The target is ethanolamine-phosphate cytidylyltransferase, or possibly one domain of it. The site combines strands, helices and loops, with nonpolar and charged side chains close together.

Target sequence: MKTGITFSPFNHLHAGYVKMLEEAKKQCDYLIVGLQTNPHTDQNYKGLASQSLVERYIQLKACKYVDEIVPYITEQDLEDIMRSYQIDVRIIGEEYKGKDFTAKGYCLEKGIDIYYNKTKYTTKN

The binder is a nanobody that starts as: QLQLVESGGGLVQAGGSMRLSCAASRNVYLFYVGWHRQAPGKQRELVAKIQGTSTDYADSVKGRFTISRDNTKNTVYLQMNSLKVEDTAVYYCAAGVLSFIWDYWGQGTQVTVSS

Modelled complex:
Amino acid sequence: MKTGITFSPFNHLHAGYVKMLEEAKKQCDYLIVGLQTNPHTDQNYKGLASQSLVERYIQLKACKYVDEIVPYITEQDLEDIMRSYQIDVRIIGEEYKGKDFTAKGYCLEKGIDIYYNKTKYTTKN
Amino acid sequence: QLQLVESGGGLVQAGGSMRLSCAASRNVYLFYVGWHRQAPGKQRELVAKIQGTSTDYADSVKGRFTISRDNTKNTVYLQMNSLKVEDTAVYYCAAGVLSFIWDYWGQGTQVTVSS
Repeated sequence: MKTGITFSPFNHLHAGYVKMLEEAKKQCDYLIVGLQTNPHTDQNYKGLASQSLVERYIQLKACKYVDEIVPYITEQDLEDIMRSYQIDVRIIGEEYKGKDFTAKGYCLEKGIDIYYNKTKYTTKN
Repeated sequence: QLQLVESGGGLVQAGGSMRLSCAASRNVYLFYVGWHRQAPGKQRELVAKIQGTSTDYADSVKGRFTISRDNTKNTVYLQMNSLKVEDTAVYYCAAGVLSFIWDYWGQGTQVTVSS
């Protein structure tokens, strides 16, 4: 069984997020989603108010591509999850290709595949 | 999927003590982990919960029960002291991302307190 993981606040689970999760699920047999429970931001996402944790959790739980949801708060929590869970593929947006991101070094050290998720969605509406 | 397995239940005399264990298949430090119980003919009730270092208890068990954890073993414990006959129930370990939605449940362990 190949286990994949992706991390995000998942604010306003619009169609673009759903398509990104669909693509992520194609990379593994079991998709874990790390849900950032207290995202640090001074701004609303694209002018929208941040949804409550309850709202974001319920939306994710209803998504058929999500097999398990794990909470995290800090970048250190993200690293701890990567170290304590048996992860085969880390899924992250392709905008991070060629850039550093939390636990990238750990993935490379342990041979965890990094998949750069190609699905994009513009929330112009 | 996250799995929870309870152990440590059994028969104990009133006034006695017992420790329950909940072994998790993964690290659950950032989850809410709660001990629930259901006595015959009663609704299931939360008796204690832990998240990180934060703990909380039902009034009916305060001062008698202690929830704790060993993160190196992915295990959450319920120490039950000064047991009463009314503590007789099936005890369930549960976990959730939210403090009031419990998505993962163990199969339960019977605790019987005899007079």

Nothing here comes from a binding experiment; structures and outcomes alike are computed. Numbering runs sequentially along each chain, not by an antibody scheme. Each variant is made from the current lead, the best design so far.

## Variant 1: R26A and D103E

Q: In your opinion, do R26A in CDR1 and D103E in CDR3 together push predicted affinity up or down?

A: Up, and both are carried forward. A26 gives up the arginine's salt bridge to target E68 and rests against target S84 and Y85. The longer E103 keeps the salt bridge to target K61 and the hydrogen bond to target Y57, and now also lies against that tyrosine. Binder N27, L30 and I101 gain contacts too. This variant alone cannot divide the credit.

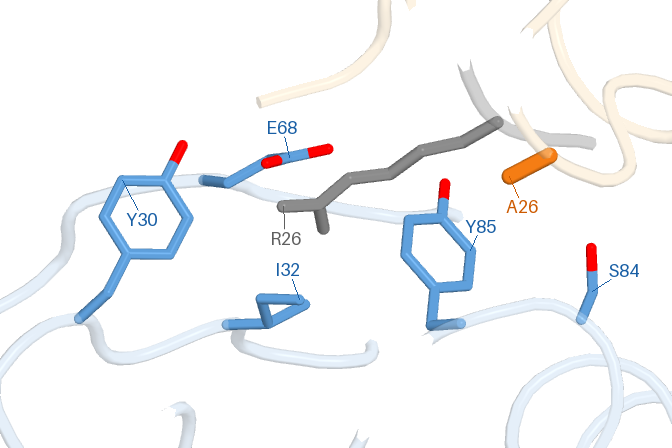
R26A, with the old side chain gray, the new one orange and target residues, including E68, S84 and Y85, blue. The close-ups each come from a single predicted structure, whose polar contacts are dashed; only those that persist from model to model count as bonds in the text.

## Variant 2: L98F

Q: Tell me if L98F in CDR3 compromises predicted binding.

A: Yes, it does, so L98 stays. Phenylalanine meets target L53, V54 and Y57 as leucine does, but binder V97, F100 and I101 lose contacts. The larger ring may nudge the loop away from the target helix.

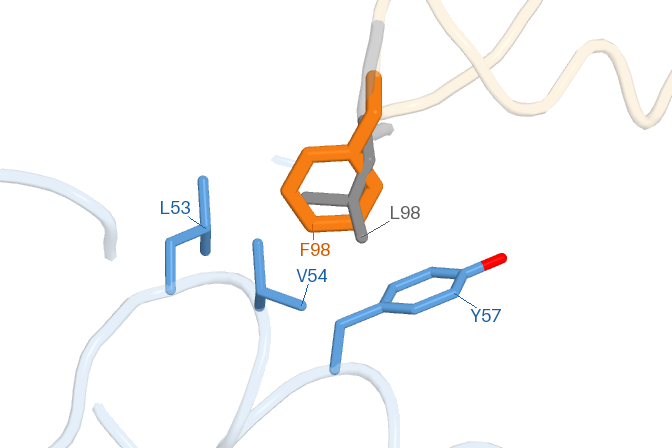
L98F beside target L53, V54 and Y57.

## Variant 3: N27Y

Q: Is the N27Y variant, altered in CDR1, predicted to outperform the current lead at binding?

A: Yes, and it becomes the current lead. Tyrosine keeps the backbone hydrogen bond to target S84, spreads across target D77, D80 and I81, and hydrogen-bonds to D77. Covering this helix probably outweighs the lost contact between binder I101 and target Y57.

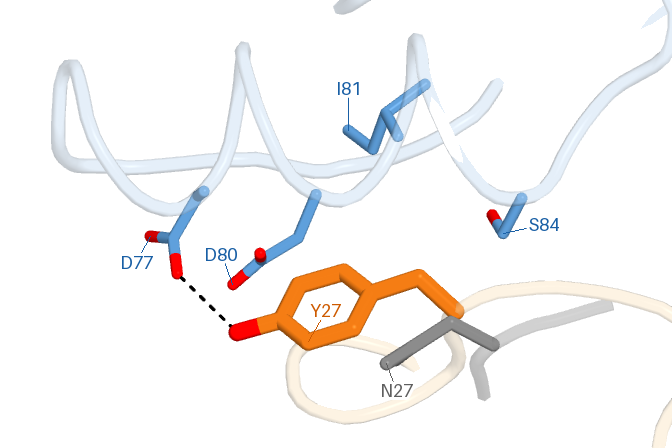
N27Y with target D77, D80, I81 and S84.

## Variant 4: F31L

Q: Relative to the current lead, would F31L in CDR1 be expected to raise or lower binding?

A: Lower it, most likely, so F31 stays. The ring covers target V70 and P71, whereas leucine reaches only P71, apparently leaving part of a nonpolar strand uncovered.

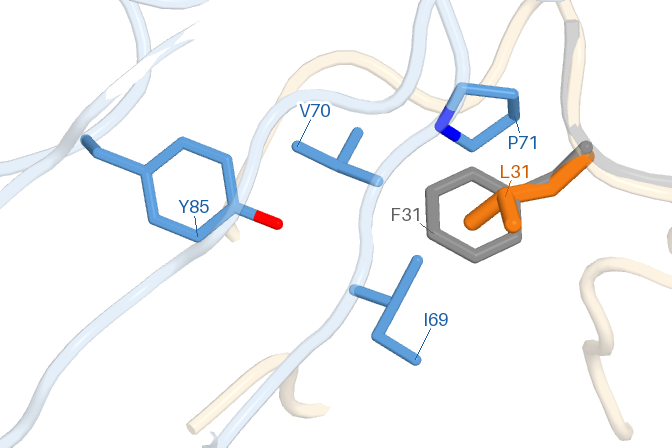
F31L near target V70 and P71.

## Variant 5: A26R

Q: Would you say that A26R in CDR1 pushes modelled affinity up or down?

A: Down, by a large margin, so A26 stays. Arginine regains its salt bridge to target E68, but binder L2 loses its backbone hydrogen bond to that residue, and binder Y27 loses hold of target D77. The long side chain seems to cost its neighbours more than the charge pair returns.

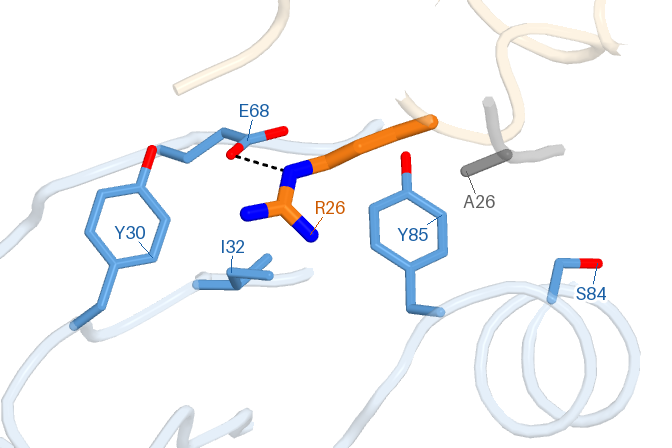
A26R among target E68, S84 and Y85.

## Variant 6: F31V

Q: Tell me if F31V in CDR1 is expected to compromise binding.

A: Yes, predicted binding is compromised, and the variant is dropped. Like leucine, valine retains target P71 but misses V70, suggesting that nonpolar character needs enough reach to be useful here.

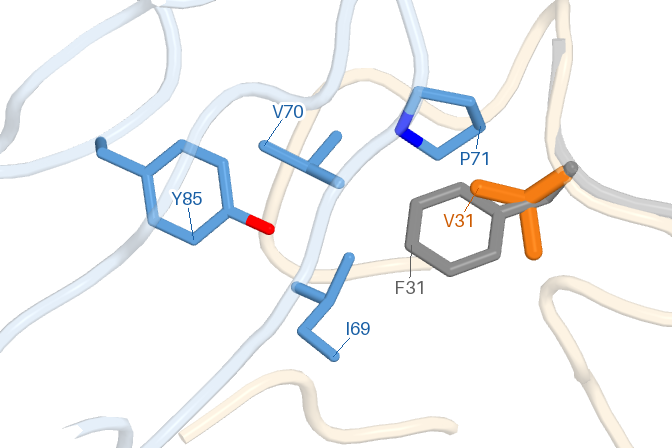
F31V beside target V70 and P71.

## Variant 7: Y27V

Q: Does the Y27V variant, altered in CDR1, outperform the current lead in computed binding?

A: No, they perform alike, and Y27 stays. Valine touches target D80, I81 and S84 but gives up D77, and binder L30 slips off target Y72 and I73. Meanwhile binder Y29 forms hydrogen bonds to target D77 and D80, which may compensate.

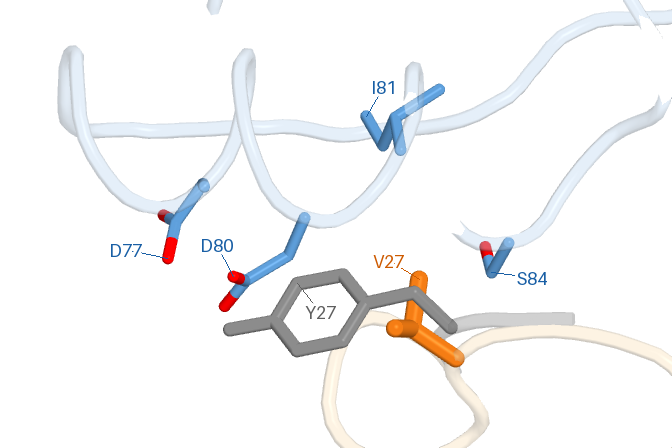
Y27V with target D77, D80, I81 and S84.

## Variant 8: Y27I and Y104S

Q: Against the current lead, would Y27I in CDR1 with Y104S in CDR3 be expected to raise or lower binding?

A: Neither; binding is likely about unchanged, and the pair is not kept. Isoleucine behaves much like valine, with binder Y29 again taking over at target D77. S104 loses the tyrosine's contact with target E68, while binder Q1 gains a backbone hydrogen bond there. Gains and losses may cancel.

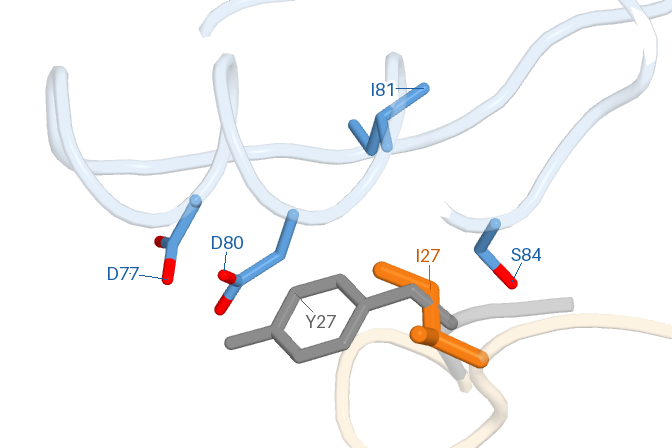
Y27I with target D77, D80, I81 and S84.

## Variant 9: F31Q

Q: I'd welcome your opinion on whether F31Q in CDR1 moves predicted affinity up or down.

A: Down, so F31 remains. Glutamine holds target P71 but loses V70, and its polar amide is probably a poor substitute for a ring on this nonpolar surface.

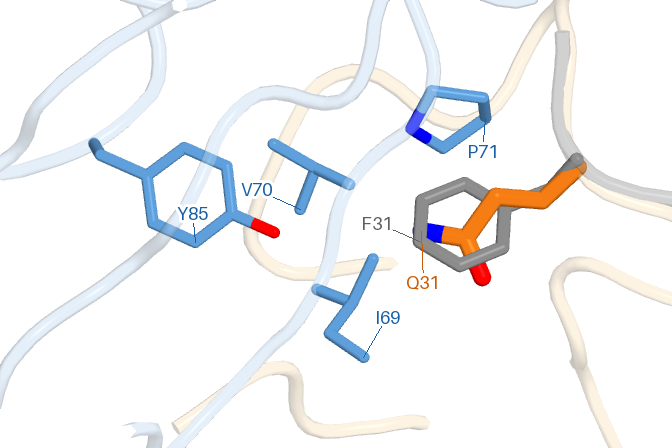
F31Q near target V70 and P71.

## Variant 10: A26N and V97F

Q: Tell me if A26N in CDR1 with V97F in CDR3 compromises modelled binding.

A: Yes, it does, and neither is kept. F97 adds target L35, T37, L53 and V70 to valine's Y57, I69 and P71, and N26 hydrogen-bonds to the backbone of target S84. Yet binder L2 loses its bond to target E68, and binder Y27 no longer lies against target D77. Similar losses with A26R hint at crowding at position 26, but either replacement could be responsible.

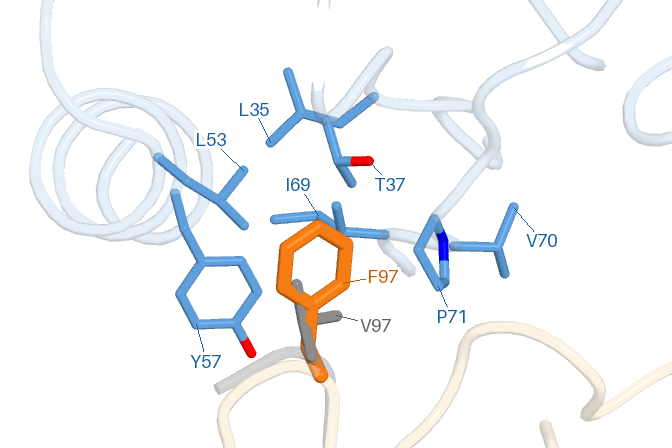
V97F among target L35, T37, L53, Y57, I69, V70 and P71.

## Variant 11: Y104I

Q: Is the Y104I variant, altered in CDR3, expected to bind better than the current lead?

A: No, they perform alike, so Y104 stays. Isoleucine loses the tyrosine's contact with target E68 and finds no lasting partner, while binder L30 leaves target Y72. Position 104 appears to contribute little.

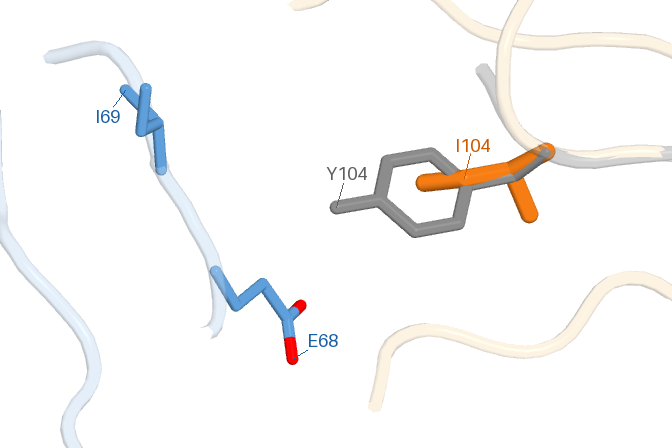
Y104I beside target E68 and I69.

## Variant 12: L30N

Q: Relative to the current lead, would L30N in CDR1 be expected to raise or lower binding?

A: Raise it, most likely, and N30 is carried forward. Asparagine preserves leucine's contacts with target P71, Y72 and I73, and turns a simple touch on target D77 into a hydrogen bond. An amide plausibly suits that carboxylate better than a hydrocarbon does.

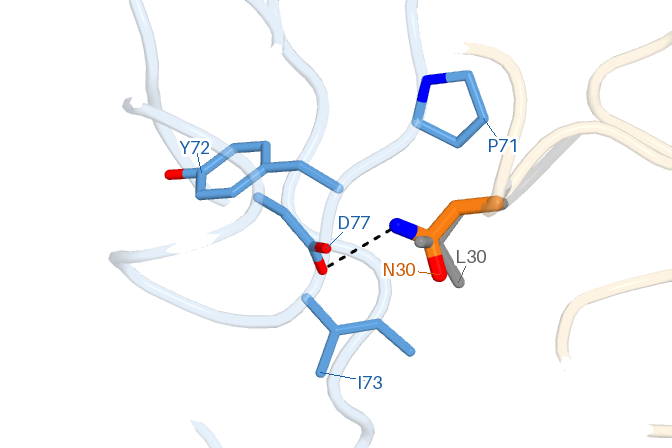
L30N with target P71, Y72, I73 and D77.

## Variant 13: L98Y

Q: In your view, does L98Y in CDR3 push computed affinity up or down?

A: Down sharply, so L98 stays. Leucine fits against target L53, V54 and Y57, but the tyrosine variant cannot be placed reliably, so its contacts are unknown. Taken with L98F, this suggests little room for an aromatic ring.

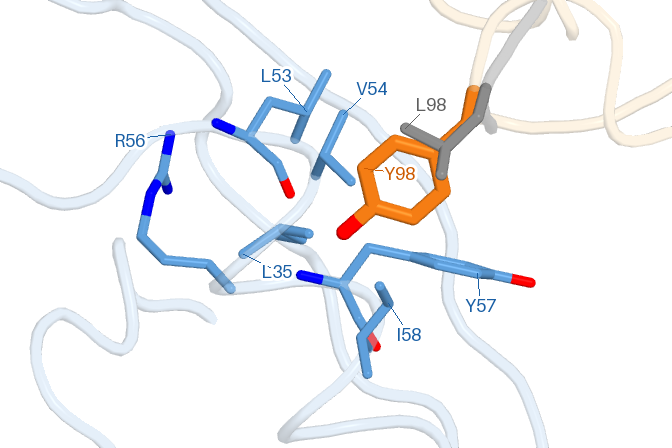
L98Y, laid onto the earlier design's pose, near target L53, V54 and Y57.

## Variant 14: Y29R

Q: Tell me if Y29R in CDR1 is predicted to compromise binding.

A: Yes, it is, and Y29 stays. Tyrosine and arginine both merely graze target D77, so the contacts do not explain the decline. A positive charge near an acid does not guarantee a salt bridge.

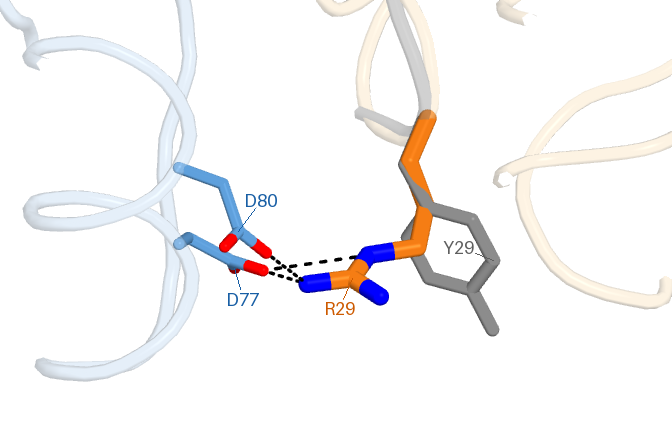
Y29R near target D77 and D80.

## Variant 15: I101W

Q: Does the I101W variant, altered in CDR3, outperform the current lead in modelled binding?

A: No, they come out about even, and I101 stays. Tryptophan settles against target Y57, which isoleucine only brushes, but binder E103 stops leaning on that ring. One contact seems to be traded for another.

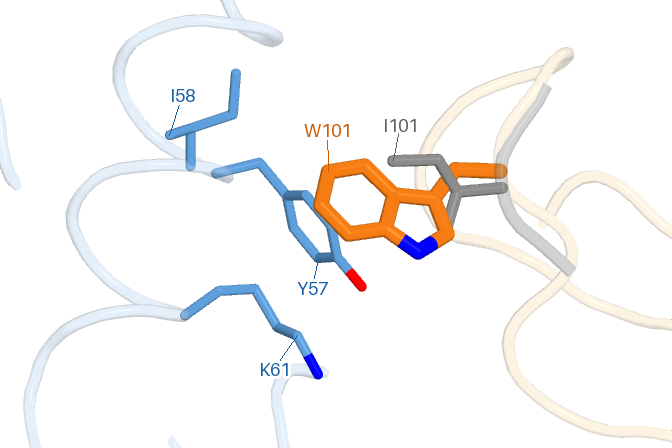
I101W beside target Y57, I58 and K61.

## Variant 16: F31V

Q: With N30 now in the current lead, would F31V next door be expected to raise or lower binding?

A: Lower it, most likely by a lot, so F31 stays. Valine again keeps target P71 and loses V70. These contacts do not explain why the penalty is larger than before.

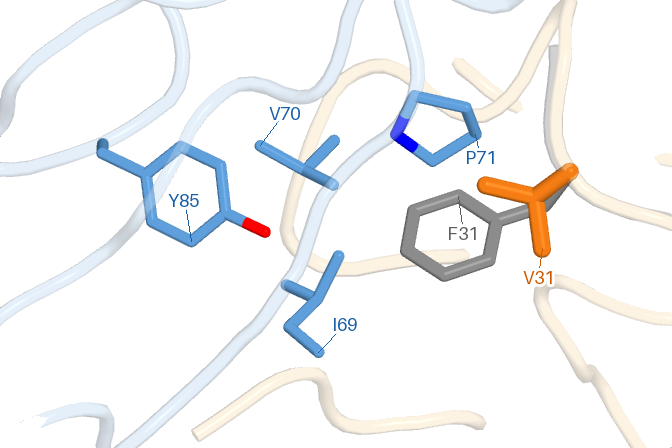
F31V with target I69, V70, P71 and Y85.

## Variant 17: N30L and E103W

Q: Do you think N30L in CDR1 and E103W in CDR3 together push predicted affinity up or down?

A: Far down, and neither is kept. L30 still touches target D77 but cannot hydrogen-bond to it. W103 rests against target K61, losing the salt bridge and the interactions with target Y57. Both remove polar pairings, so both may contribute.

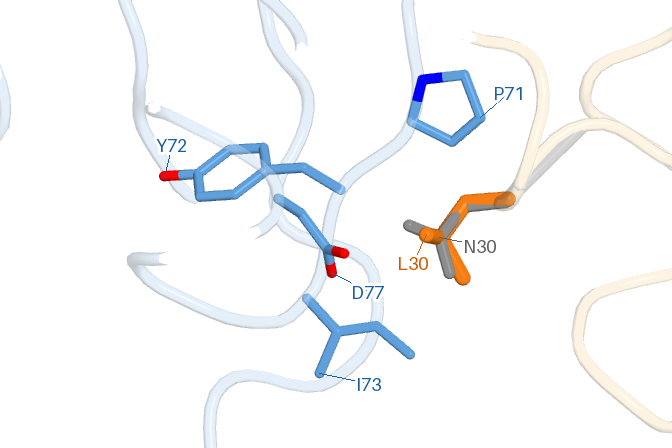
N30L with target P71, Y72, I73 and D77.

## Variant 18: F31Y

Q: Tell me if F31Y in CDR1 compromises computed binding.

A: Yes, it does, so F31 is retained. Tyrosine still covers target V70 and P71 and adds a hydrogen bond to the backbone of target I69. The contacts do not account for the loss, though stripping water from the hydroxyl is one possible cost.

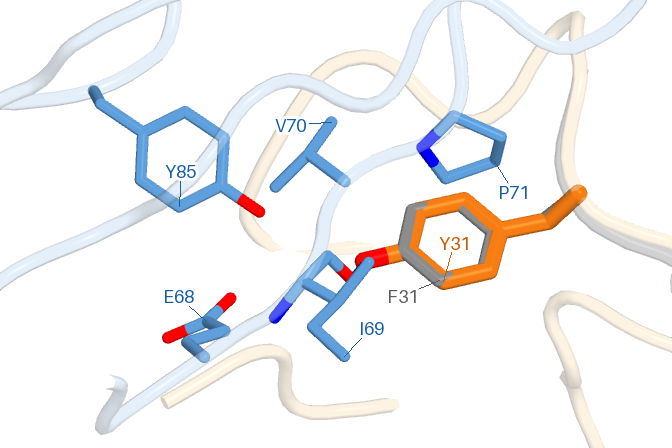
F31Y near target I69, V70 and P71.

## What this target wants

The best design overall is variant 12, which carries R26A, N27Y, L30N and D103E. It is predicted to bind far better than the starting nanobody, with a confidently modelled interface.

Its sequence is: QLQLVESGGGLVQAGGSMRLSCAASAYVYNFYVGWHRQAPGKQRELVAKIQGTSTDYADSVKGRFTISRDNTKNTVYLQMNSLKVEDTAVYYCAAGVLSFIWEYWGQGTQVTVSS

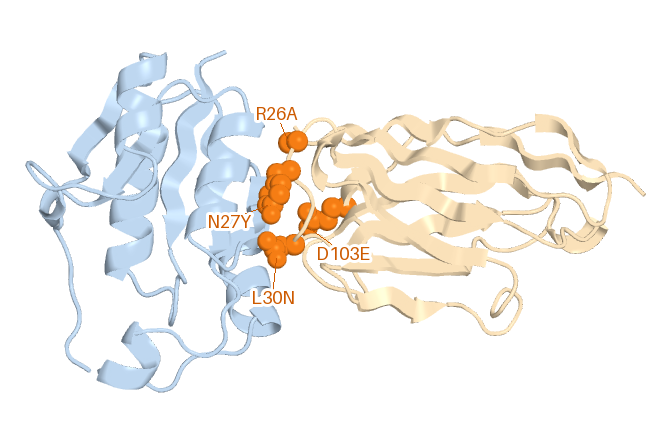
The whole final complex, with the target pale blue, the binder pale orange and the side chains that differ from the start as orange spheres.

In CDR1, the predictions favor a small alanine at 26 against target S84 and Y85, and a hydrogen-bonding asparagine at 30 facing target D77. Position 27 suits a side chain that covers target D80 and I81, with valine doing about as well as tyrosine. At 31, over target V70 and P71, phenylalanine beats every alternative tried.

In CDR3, they favor aliphatic V97 and L98, which join F100 on the target surface around L53, V54 and Y57, and glutamate at 103 to pair with target K61 and Y57. Binder positions 101 and 104 tolerate the replacements tried.

The predictions argue against arginine at binder positions 26 and 29, aromatic rings at 98, replacing F31, and giving up the polar pairings at 30 and 103. They favor side chains that fit without dislodging their neighbours, even over those that touch more of the target.